Stepwise mutation of a nanobody against a PCRF domain-containing protein

The target was a PCRF domain-containing protein, possibly one domain of it: MVVTVDDIKAFEKLKLISQIAPVKERISSFERKHGCRLKAFEERLKQLPEDFERWDDFIEWKAYADSLKDLESRLKKIEDATDFRIAPG

The starting nanobody, numbered sequentially along its chain, was: EVQLVESGGGLVQPGGSLRLSCAASGVTGKFLASGWFRQAPGKGREFVATHRVLGGKARTNYADSVKGRFTISRDNAGNSVYLQMNSLRAEDTAVYYCLFLPYDPDDPDTLVLYWGQGTQVTVSS

The predicted pose of the binder on its target:
């Protein structure tokens, strides 16, 4: 069996996709709970009185959004790579 | 320019304890929140705990998986946040990241999270 650059790319993509799925699910749960996207929720948050639950949710939701952006950027870099090395872990 | 440095990670047996620390610098006003996320091998980052102050009262929030075992706290004299982890389990193995949400009264419309570099926690017999 020969391991090609395409085989390495497929393995790394599957690893990233498995990491993305639970993050997207958490984001979707916040979207369902609040009936909006993060940007709209942030604007609403700025207009409303301080509330523990809204701020707790915003912090958690914002953190998942940051993580998703990072993971999607890493996935795009793998898809665009023409020279690729196997990373440990 | 906010900078975060975590410490306190390491190798521990199941049932053991670790205390993580995160020191923030470059915070020039009140911060709205601080907290911890973690990333287990092959998984996405997940929420662990947050600490914030609202109306002069501290509030904490925990993921269900760590409630009763982990305690987040803050150094009132400085810009440090801690995570006391007790009764550790193999599934707690992860890189732990601290985060801060500073408040800028001169630019309150900018809500940007800052992240630390992460510290490894390994729970293994």
């Amino acid at each position: 069996m020969v391991v090609t650059v395409d085989d390495i790319k497929a393995f790394e993509k599957l690893k990233l996709i498995s990491q993305i799925a639970p993050v997207k699910e958490r984001i979707s749960s916040f979207e369902r709970k609040h009936g909006c996207r993060l940007k709209a929720f942030e604007e609403r948050l700025k207009q409303l009185p301080e509330d523990f639950e809204r701020w707790d949710d915003f912090i958690e939701w914002k953190a998942y959004a940051d993580s998703l952006k990072d993971l999607e950027s890493r996935l795009k870099k793998i898809e665009d790579a023409t020279d690729f090395r196997i990373a440990p872990g | 320019e906010v900078q975060l440095v975590e410490s306190g990670g390491g190798l521990v047996q199941p049932g053991g304890s670790l205390r993580l620390s995160c020191a923030a610098s470059g915070v020039t006003g009140k911060f709205l929140a601080s907290g911890w996320f973690r990333q287990a091998p092959g998984k996405g980052r997940e929420f662990v705990a947050t600490h914030r102050v609202l109306g002069g009262k501290a509030r904490t929030n925990y993921a269900d998986s760590v409630k009763g075992r982990f305690t987040i706290s803050r150094d009132n004299a400085g810009n440090s946040v801690y995570l006391q982890m007790n009764s550790l389990r193999a599934e707690d193995t992860a890189v732990y990241y601290c985060l801060f949400l500073p408040y800028d009264p001169d630019d309150p419309d900018t809500l940007v999270l800052y992240w630390g570099q992460g510290t490894q926690v390994t729970v293994s017999s």

All structures and binding effects described here were computed, and experiments might show something different.

Step 1 combined p.Leu32Val, p.Arg59His and p.Leu111Thr, giving a better predicted binder. In CDR2, His59 kept the arginine's contact with target Phe52 and added a hydrogen bond to target Asp56. The smaller Val32 in CDR1 let go of target Trp55, while Thr111 in CDR3 gave up the leucine's broad packing and only grazed target Glu42 and Lys62. The new hydrogen bond may have outweighed these losses, but no mutation was tested alone. All three passed into the current lead.

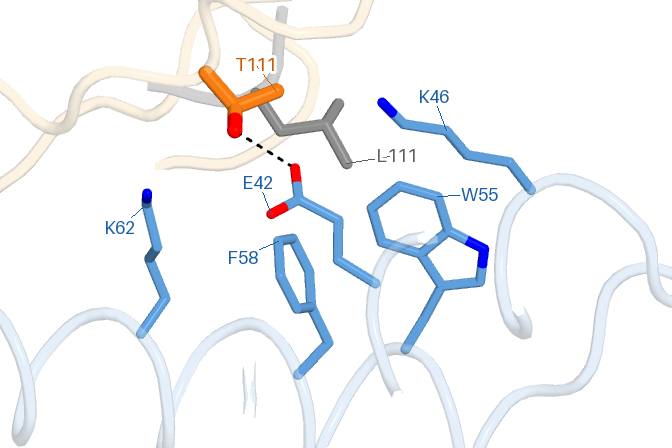
p.Leu111Thr, with the old side chain gray, the new one orange, and target Glu42, Lys46, Trp55, Phe58 and Lys62 blue. The close-ups each come from a single predicted structure, whose polar contacts are dashed; only those that persist from model to model count as bonds in the text.

Step 2 introduced p.Val32Trp, p.Arg52Val and p.Leu101Asp, which together were expected to reduce affinity greatly. Binder Arg52 had paired with target Glu50 and lain against target Trp55, and binder Leu101 had touched target Ile59; Val32 had no stable partner. The variant could not be placed reliably on the target. Losing a salt bridge and putting a charge beside a hydrophobic residue were both plausible causes.

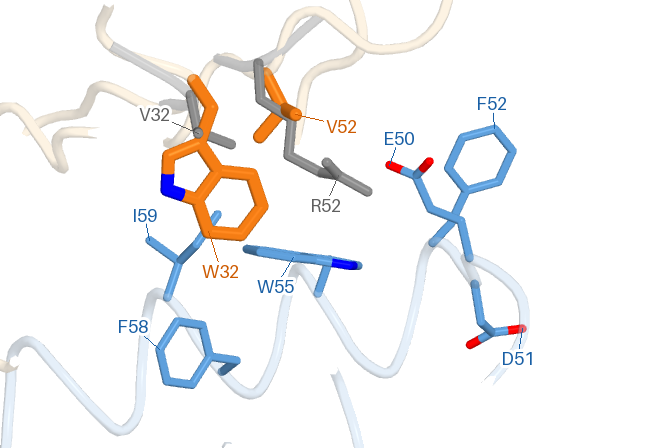
p.Arg52Val and p.Val32Trp, overlaid on the earlier pose near target Glu50, Trp55 and Ile59.

In step 3, p.Leu113Pro in CDR3 was expected to enhance affinity. The leucine had contacted target Lys62, Ala63 and Asp66. Proline retained Lys62 and Asp66, and nearby binder Thr111 gained packing against target Phe58. Because proline restricts the backbone, the benefit may have come from holding the loop in a suitable shape. The mutation joined the current lead.

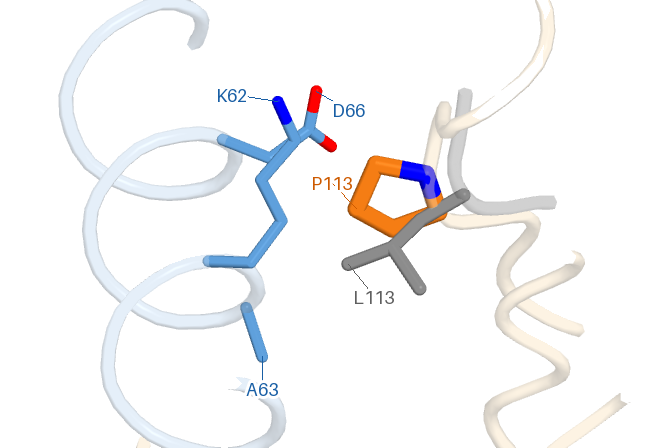
p.Leu113Pro beside target Lys62, Ala63 and Asp66.

Step 4, with p.Gly55Leu, p.His59Tyr and p.Pro105Gln, produced a much poorer predicted binder. Leu55 settled against target Glu50, and Gln105 lost the proline's faint contact with target Lys46. Tyr59 still met target Phe52 but lacked the hydrogen bond to Asp56, perhaps because its hydroxyl reached farther than the histidine's ring nitrogens. That loss was a reasonable suspect, although the other mutations could have contributed.

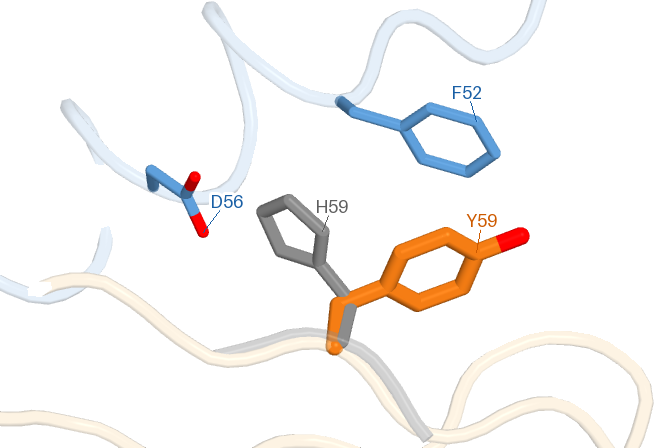
p.His59Tyr with target Phe52 and Asp56.

Step 5 brought together p.Leu54Glu, p.Pro105Leu and p.Pro108Phe and left predicted affinity about the same. Leu105 reached target Trp55, and Phe108 spread over target Glu42, Leu45, Lys46, Trp55 and Phe58, where proline had met only Lys46. Glu54, however, placed a negative charge near target Glu50. Repulsion may have offset the added packing, and the current lead was retained.

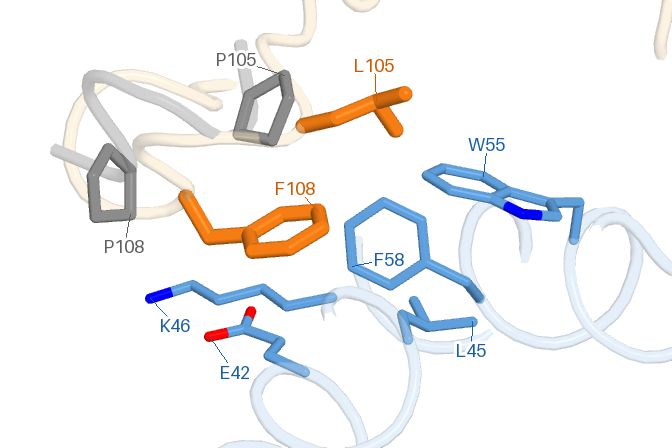
p.Pro108Phe and p.Pro105Leu among target Glu42, Leu45, Lys46, Trp55 and Phe58.

In step 6, p.Pro113Phe was expected to reduce affinity sharply. The ring added target Ile59 and Ala63 to the proline's contacts, but binder Leu101 parted from target Lys62, and binder Thr111 from target Phe58. A bulky residue with a freer backbone may have gained local packing at the expense of the rest of CDR3.

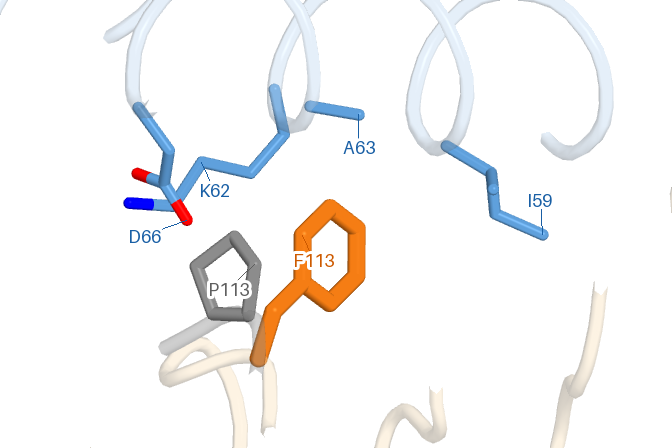
p.Pro113Phe near target Ile59, Lys62, Ala63 and Asp66.

Step 7 tested p.Arg52Tyr, and the variant was a far poorer predicted binder. Arginine had rested on target Trp55, whereas the tyrosine variant had no dependable modelled arrangement. A flexible, positive side chain suits an aromatic ring surrounded by acidic residues, which might explain why neither tyrosine here nor valine in step 2 appeared in a useful variant.

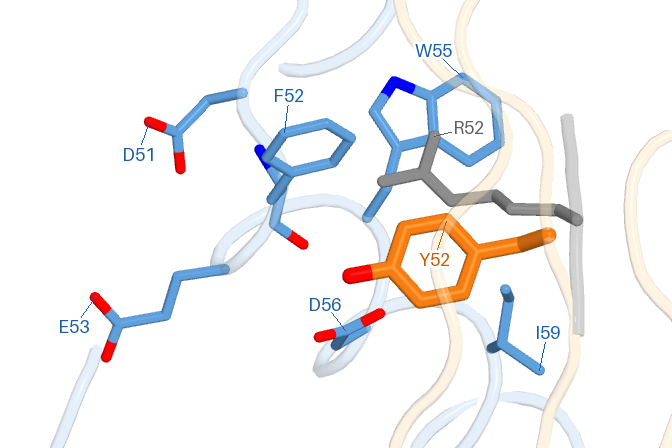
p.Arg52Tyr, overlaid on the earlier pose near target Asp51, Glu53, Trp55 and Asp56.

Step 8 combined p.Ala33Val, p.Leu54Glu and p.Leu99Arg and was expected to reduce affinity severely. The original residues had touched target Ile59, Glu50 with Phe52, and Ala63, respectively. No trustworthy complex emerged for the variant. Since Glu54 had been tolerated in step 5, crowding by Val33 or burial of the charged Arg99 seemed likelier explanations.

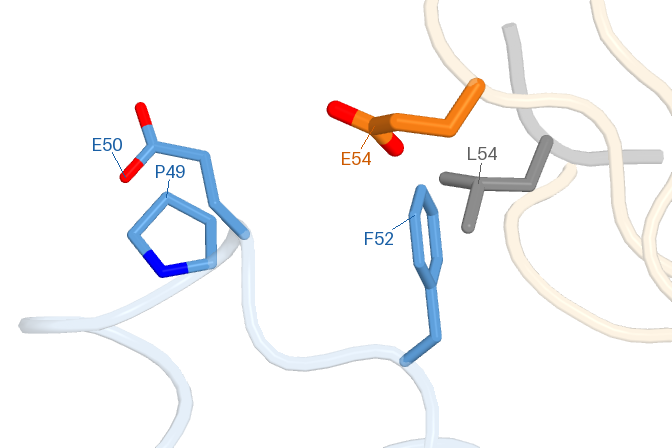
p.Leu54Glu beside target Pro49, Glu50 and Phe52.

Step 9, p.Leu99Asn alone, gave a poorer predicted binder. Leucine at this CDR3 position had packed against target Ala63, which asparagine scarcely reached, and framework Phe37 lost contact with target Glu60. An alanine methyl group offers an amide no hydrogen-bonding partner, so the site appeared to prefer a nonpolar residue, consistent with step 8.

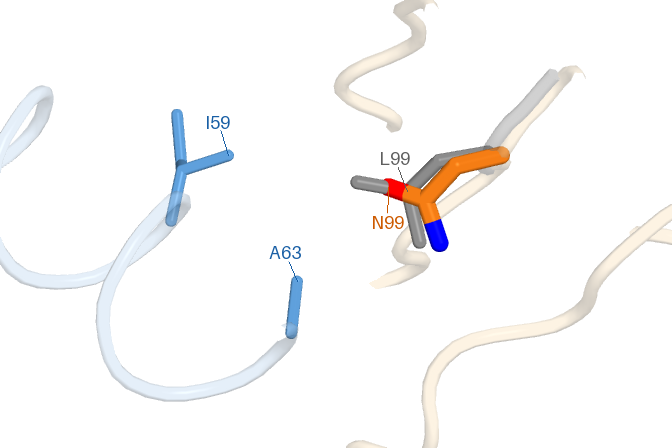
p.Leu99Asn with target Ile59 and Ala63.

In step 10, p.Thr50Lys in CDR2 made a much poorer predicted binder. Lysine kept the threonine's contact with target Ile59, reached Asp56 and formed a salt bridge with Glu60. Meanwhile, target Asp56 lost its hydrogen bond to binder His59 and its contact with binder Asn61, pairing with binder Arg52 instead. The new salt bridges apparently did not repay the disturbance around that aspartate.

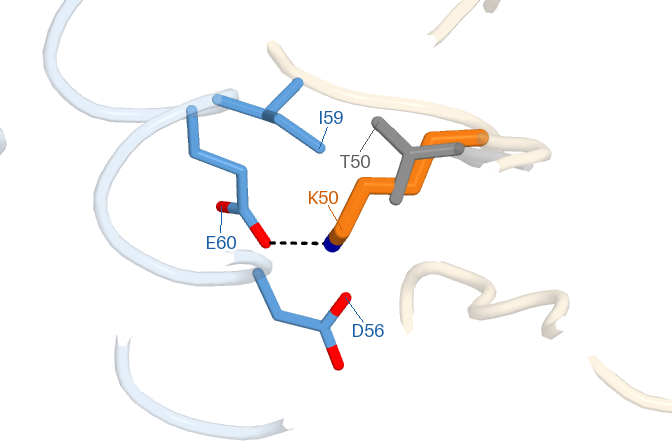
p.Thr50Lys near target Asp56, Ile59 and Glu60.

Step 11 introduced p.Leu101Tyr, with little change in expected affinity. Leucine had contacted target Ile59 and Lys62; tyrosine stayed on Ile59 and hydrogen-bonded to its backbone. Elsewhere, binder Tyr103 and Thr111 lost their packing with target Trp55 and Phe58, respectively. Gains and losses may have balanced, and the mutation was not kept.

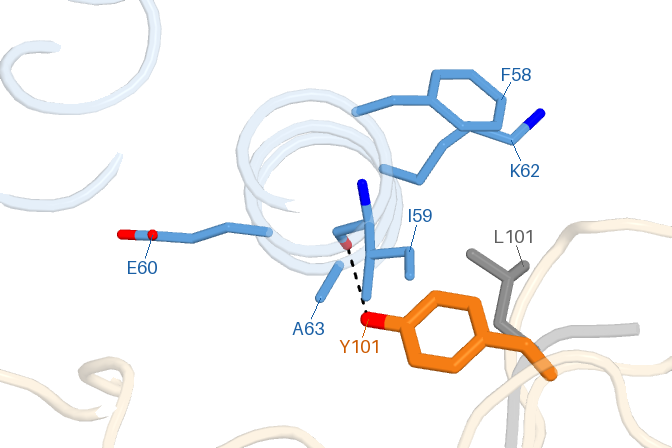
p.Leu101Tyr among target Phe58, Ile59, Lys62 and Ala63.

Step 12, p.Ala33Ser, yielded a comparable predicted binder. Serine lay against target Ile59 as alanine had, and no other contact changed. This CDR1 site seemed to accept a hydroxyl on a side chain that remained small. The current lead kept alanine.

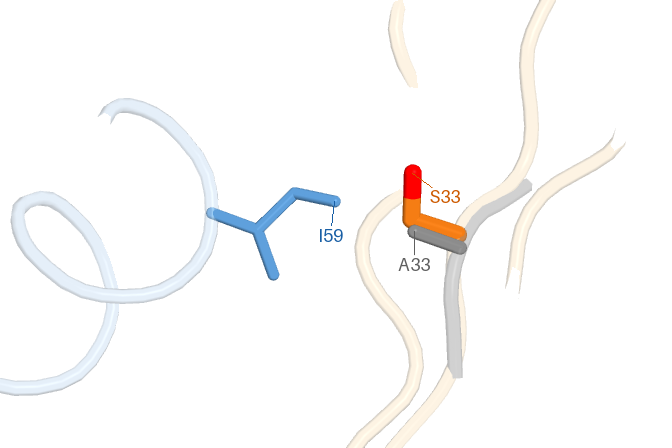
p.Ala33Ser beside target Ile59.

In step 13, p.Leu54Pro left predicted affinity essentially unchanged. Proline held on to target Phe52 but lost the leucine's contact with Glu50. Among other shifts, binder Val32 reached target Trp55, and binder Thr50 left target Ile59. Packing against Glu50 thus appeared dispensable, although proline offered no advantage and was not carried forward.

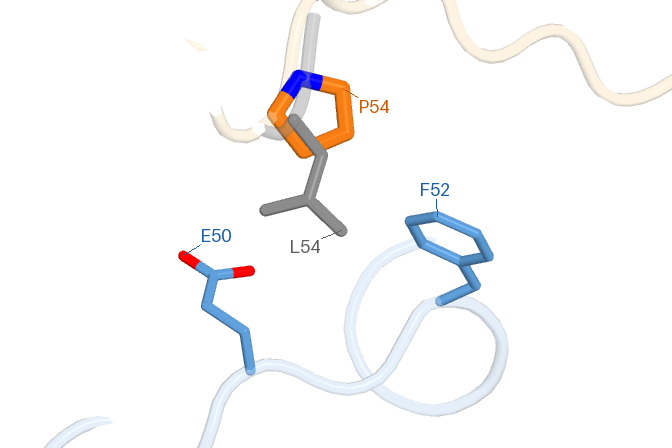
p.Leu54Pro with target Glu50 and Phe52.

Step 14 combined p.Gly55His, p.His59Asn and p.Leu101Ile and was expected neither to enhance nor to reduce affinity appreciably. His55 found no lasting partner, and Ile101 kept target Ile59 but not Lys62. Asn59 lost the packing against target Phe52 while preserving the hydrogen bond to Asp56. Tyr59 in step 4 had done the reverse, suggesting that the bond mattered more than the ring, though both variants carried other mutations. The current lead stood.

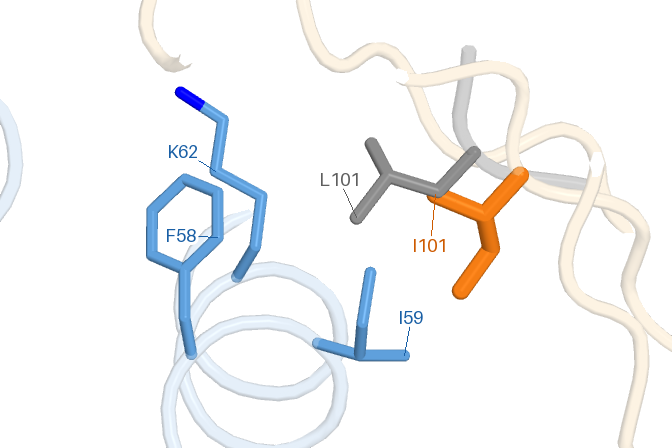
p.Leu101Ile near target Phe58, Ile59 and Lys62.

With p.Pro113Asn, step 15 produced a far poorer predicted binder. Where proline had simply packed, asparagine hydrogen-bonded to target Asp66 and the backbone of Lys62. However, binder Trp115 lost its own bond to Asp66, and binder Thr111 its backbone bond to Lys62. The amide seemed merely to trade existing bonds for new ones while giving up the proline's rigidity.

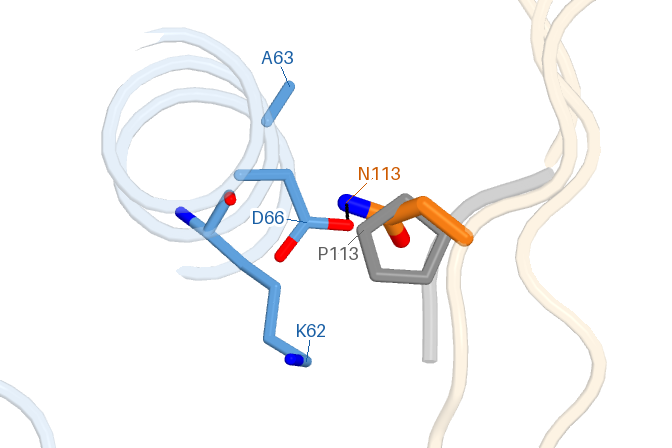
p.Pro113Asn beside target Lys62, Ala63 and Asp66.

In step 16, p.Leu101Trp was expected to enhance affinity. Tryptophan kept the leucine's packing against target Ile59, hydrogen-bonded to that residue's backbone, and exchanged contact with target Lys62 for Ala63. Binder Val32 and Pro108 also gained target Trp55 and Phe58, respectively. Tyrosine had bonded to the same backbone without benefit, so the indole's additional reach to Ala63 may have made the difference. Contact between binder Phe37 and target Glu60 disappeared here too, making it a weak explanation for earlier setbacks. This variant became the current lead.

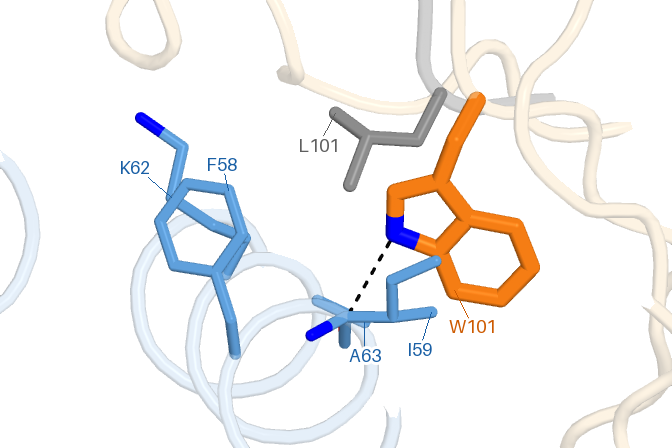
p.Leu101Trp among target Phe58, Ile59, Lys62 and Ala63.

Step 17 tested p.Pro113Arg, which was expected to reduce affinity greatly. Proline now sat against target Ala63, and the arginine variant could not be positioned with confidence, leaving no new contacts to interpret. Loss of the backbone constraint was again a plausible cause, perhaps compounded by a positive charge near target Lys62.

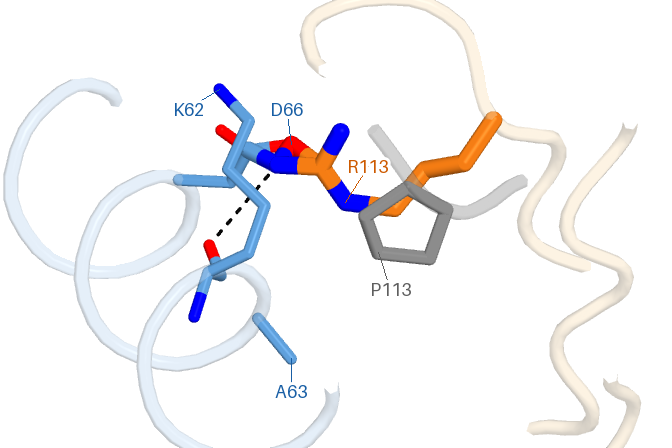
p.Pro113Arg with target Lys62, Ala63 and Asp66.

The best design overall came from step 16 and carried p.Leu32Val, p.Arg59His, p.Leu101Trp, p.Leu111Thr and p.Leu113Pro. It was a far better predicted binder than the starting nanobody, with a confidently modelled interface.

Its sequence was: EVQLVESGGGLVQPGGSLRLSCAASGVTGKFVASGWFRQAPGKGREFVATHRVLGGKAHTNYADSVKGRFTISRDNAGNSVYLQMNSLRAEDTAVYYCLFWPYDPDDPDTTVPYWGQGTQVTVSS

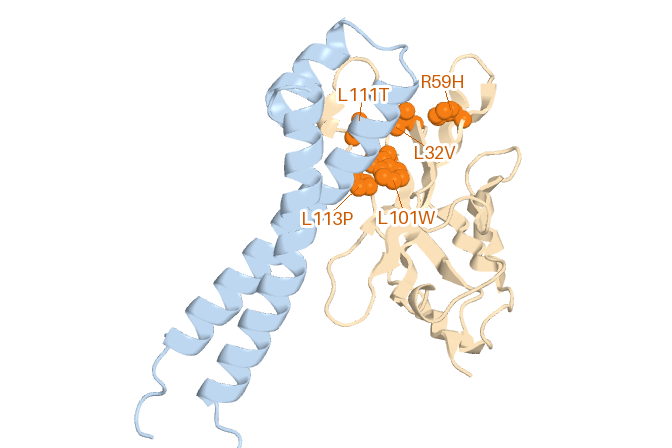
The whole final complex, with the target pale blue, the binder pale orange and side chains that differ from the start as orange spheres.

Against this target, the predictions favored largely nonpolar coverage of the helical face formed by Trp55, Phe58, Ile59, Ala63 and Tyr64. In the binder's CDR3, that meant a hydrophobic Leu99, a tryptophan at 101 that could both pack and bond to the target backbone, and proline at 113, which outperformed leucine, phenylalanine, asparagine and arginine. Framework Phe37, Phe47 and Trp115 supplied further aromatic contacts, although they were never varied.

Around target Trp55 and Asp56, the predictions favored binder Arg52 and a compact hydrogen-bonding residue at 59, such as histidine or possibly asparagine. Binder position 33 accepted alanine or serine, and position 54 leucine or proline. The changes to avoid were replacing Pro113 or Arg52, making position 99 polar, and putting lysine at 50. Extra contacts alone did not ensure higher predicted affinity, particularly when they came at the cost of existing hydrogen bonds to target Asp56 or Asp66.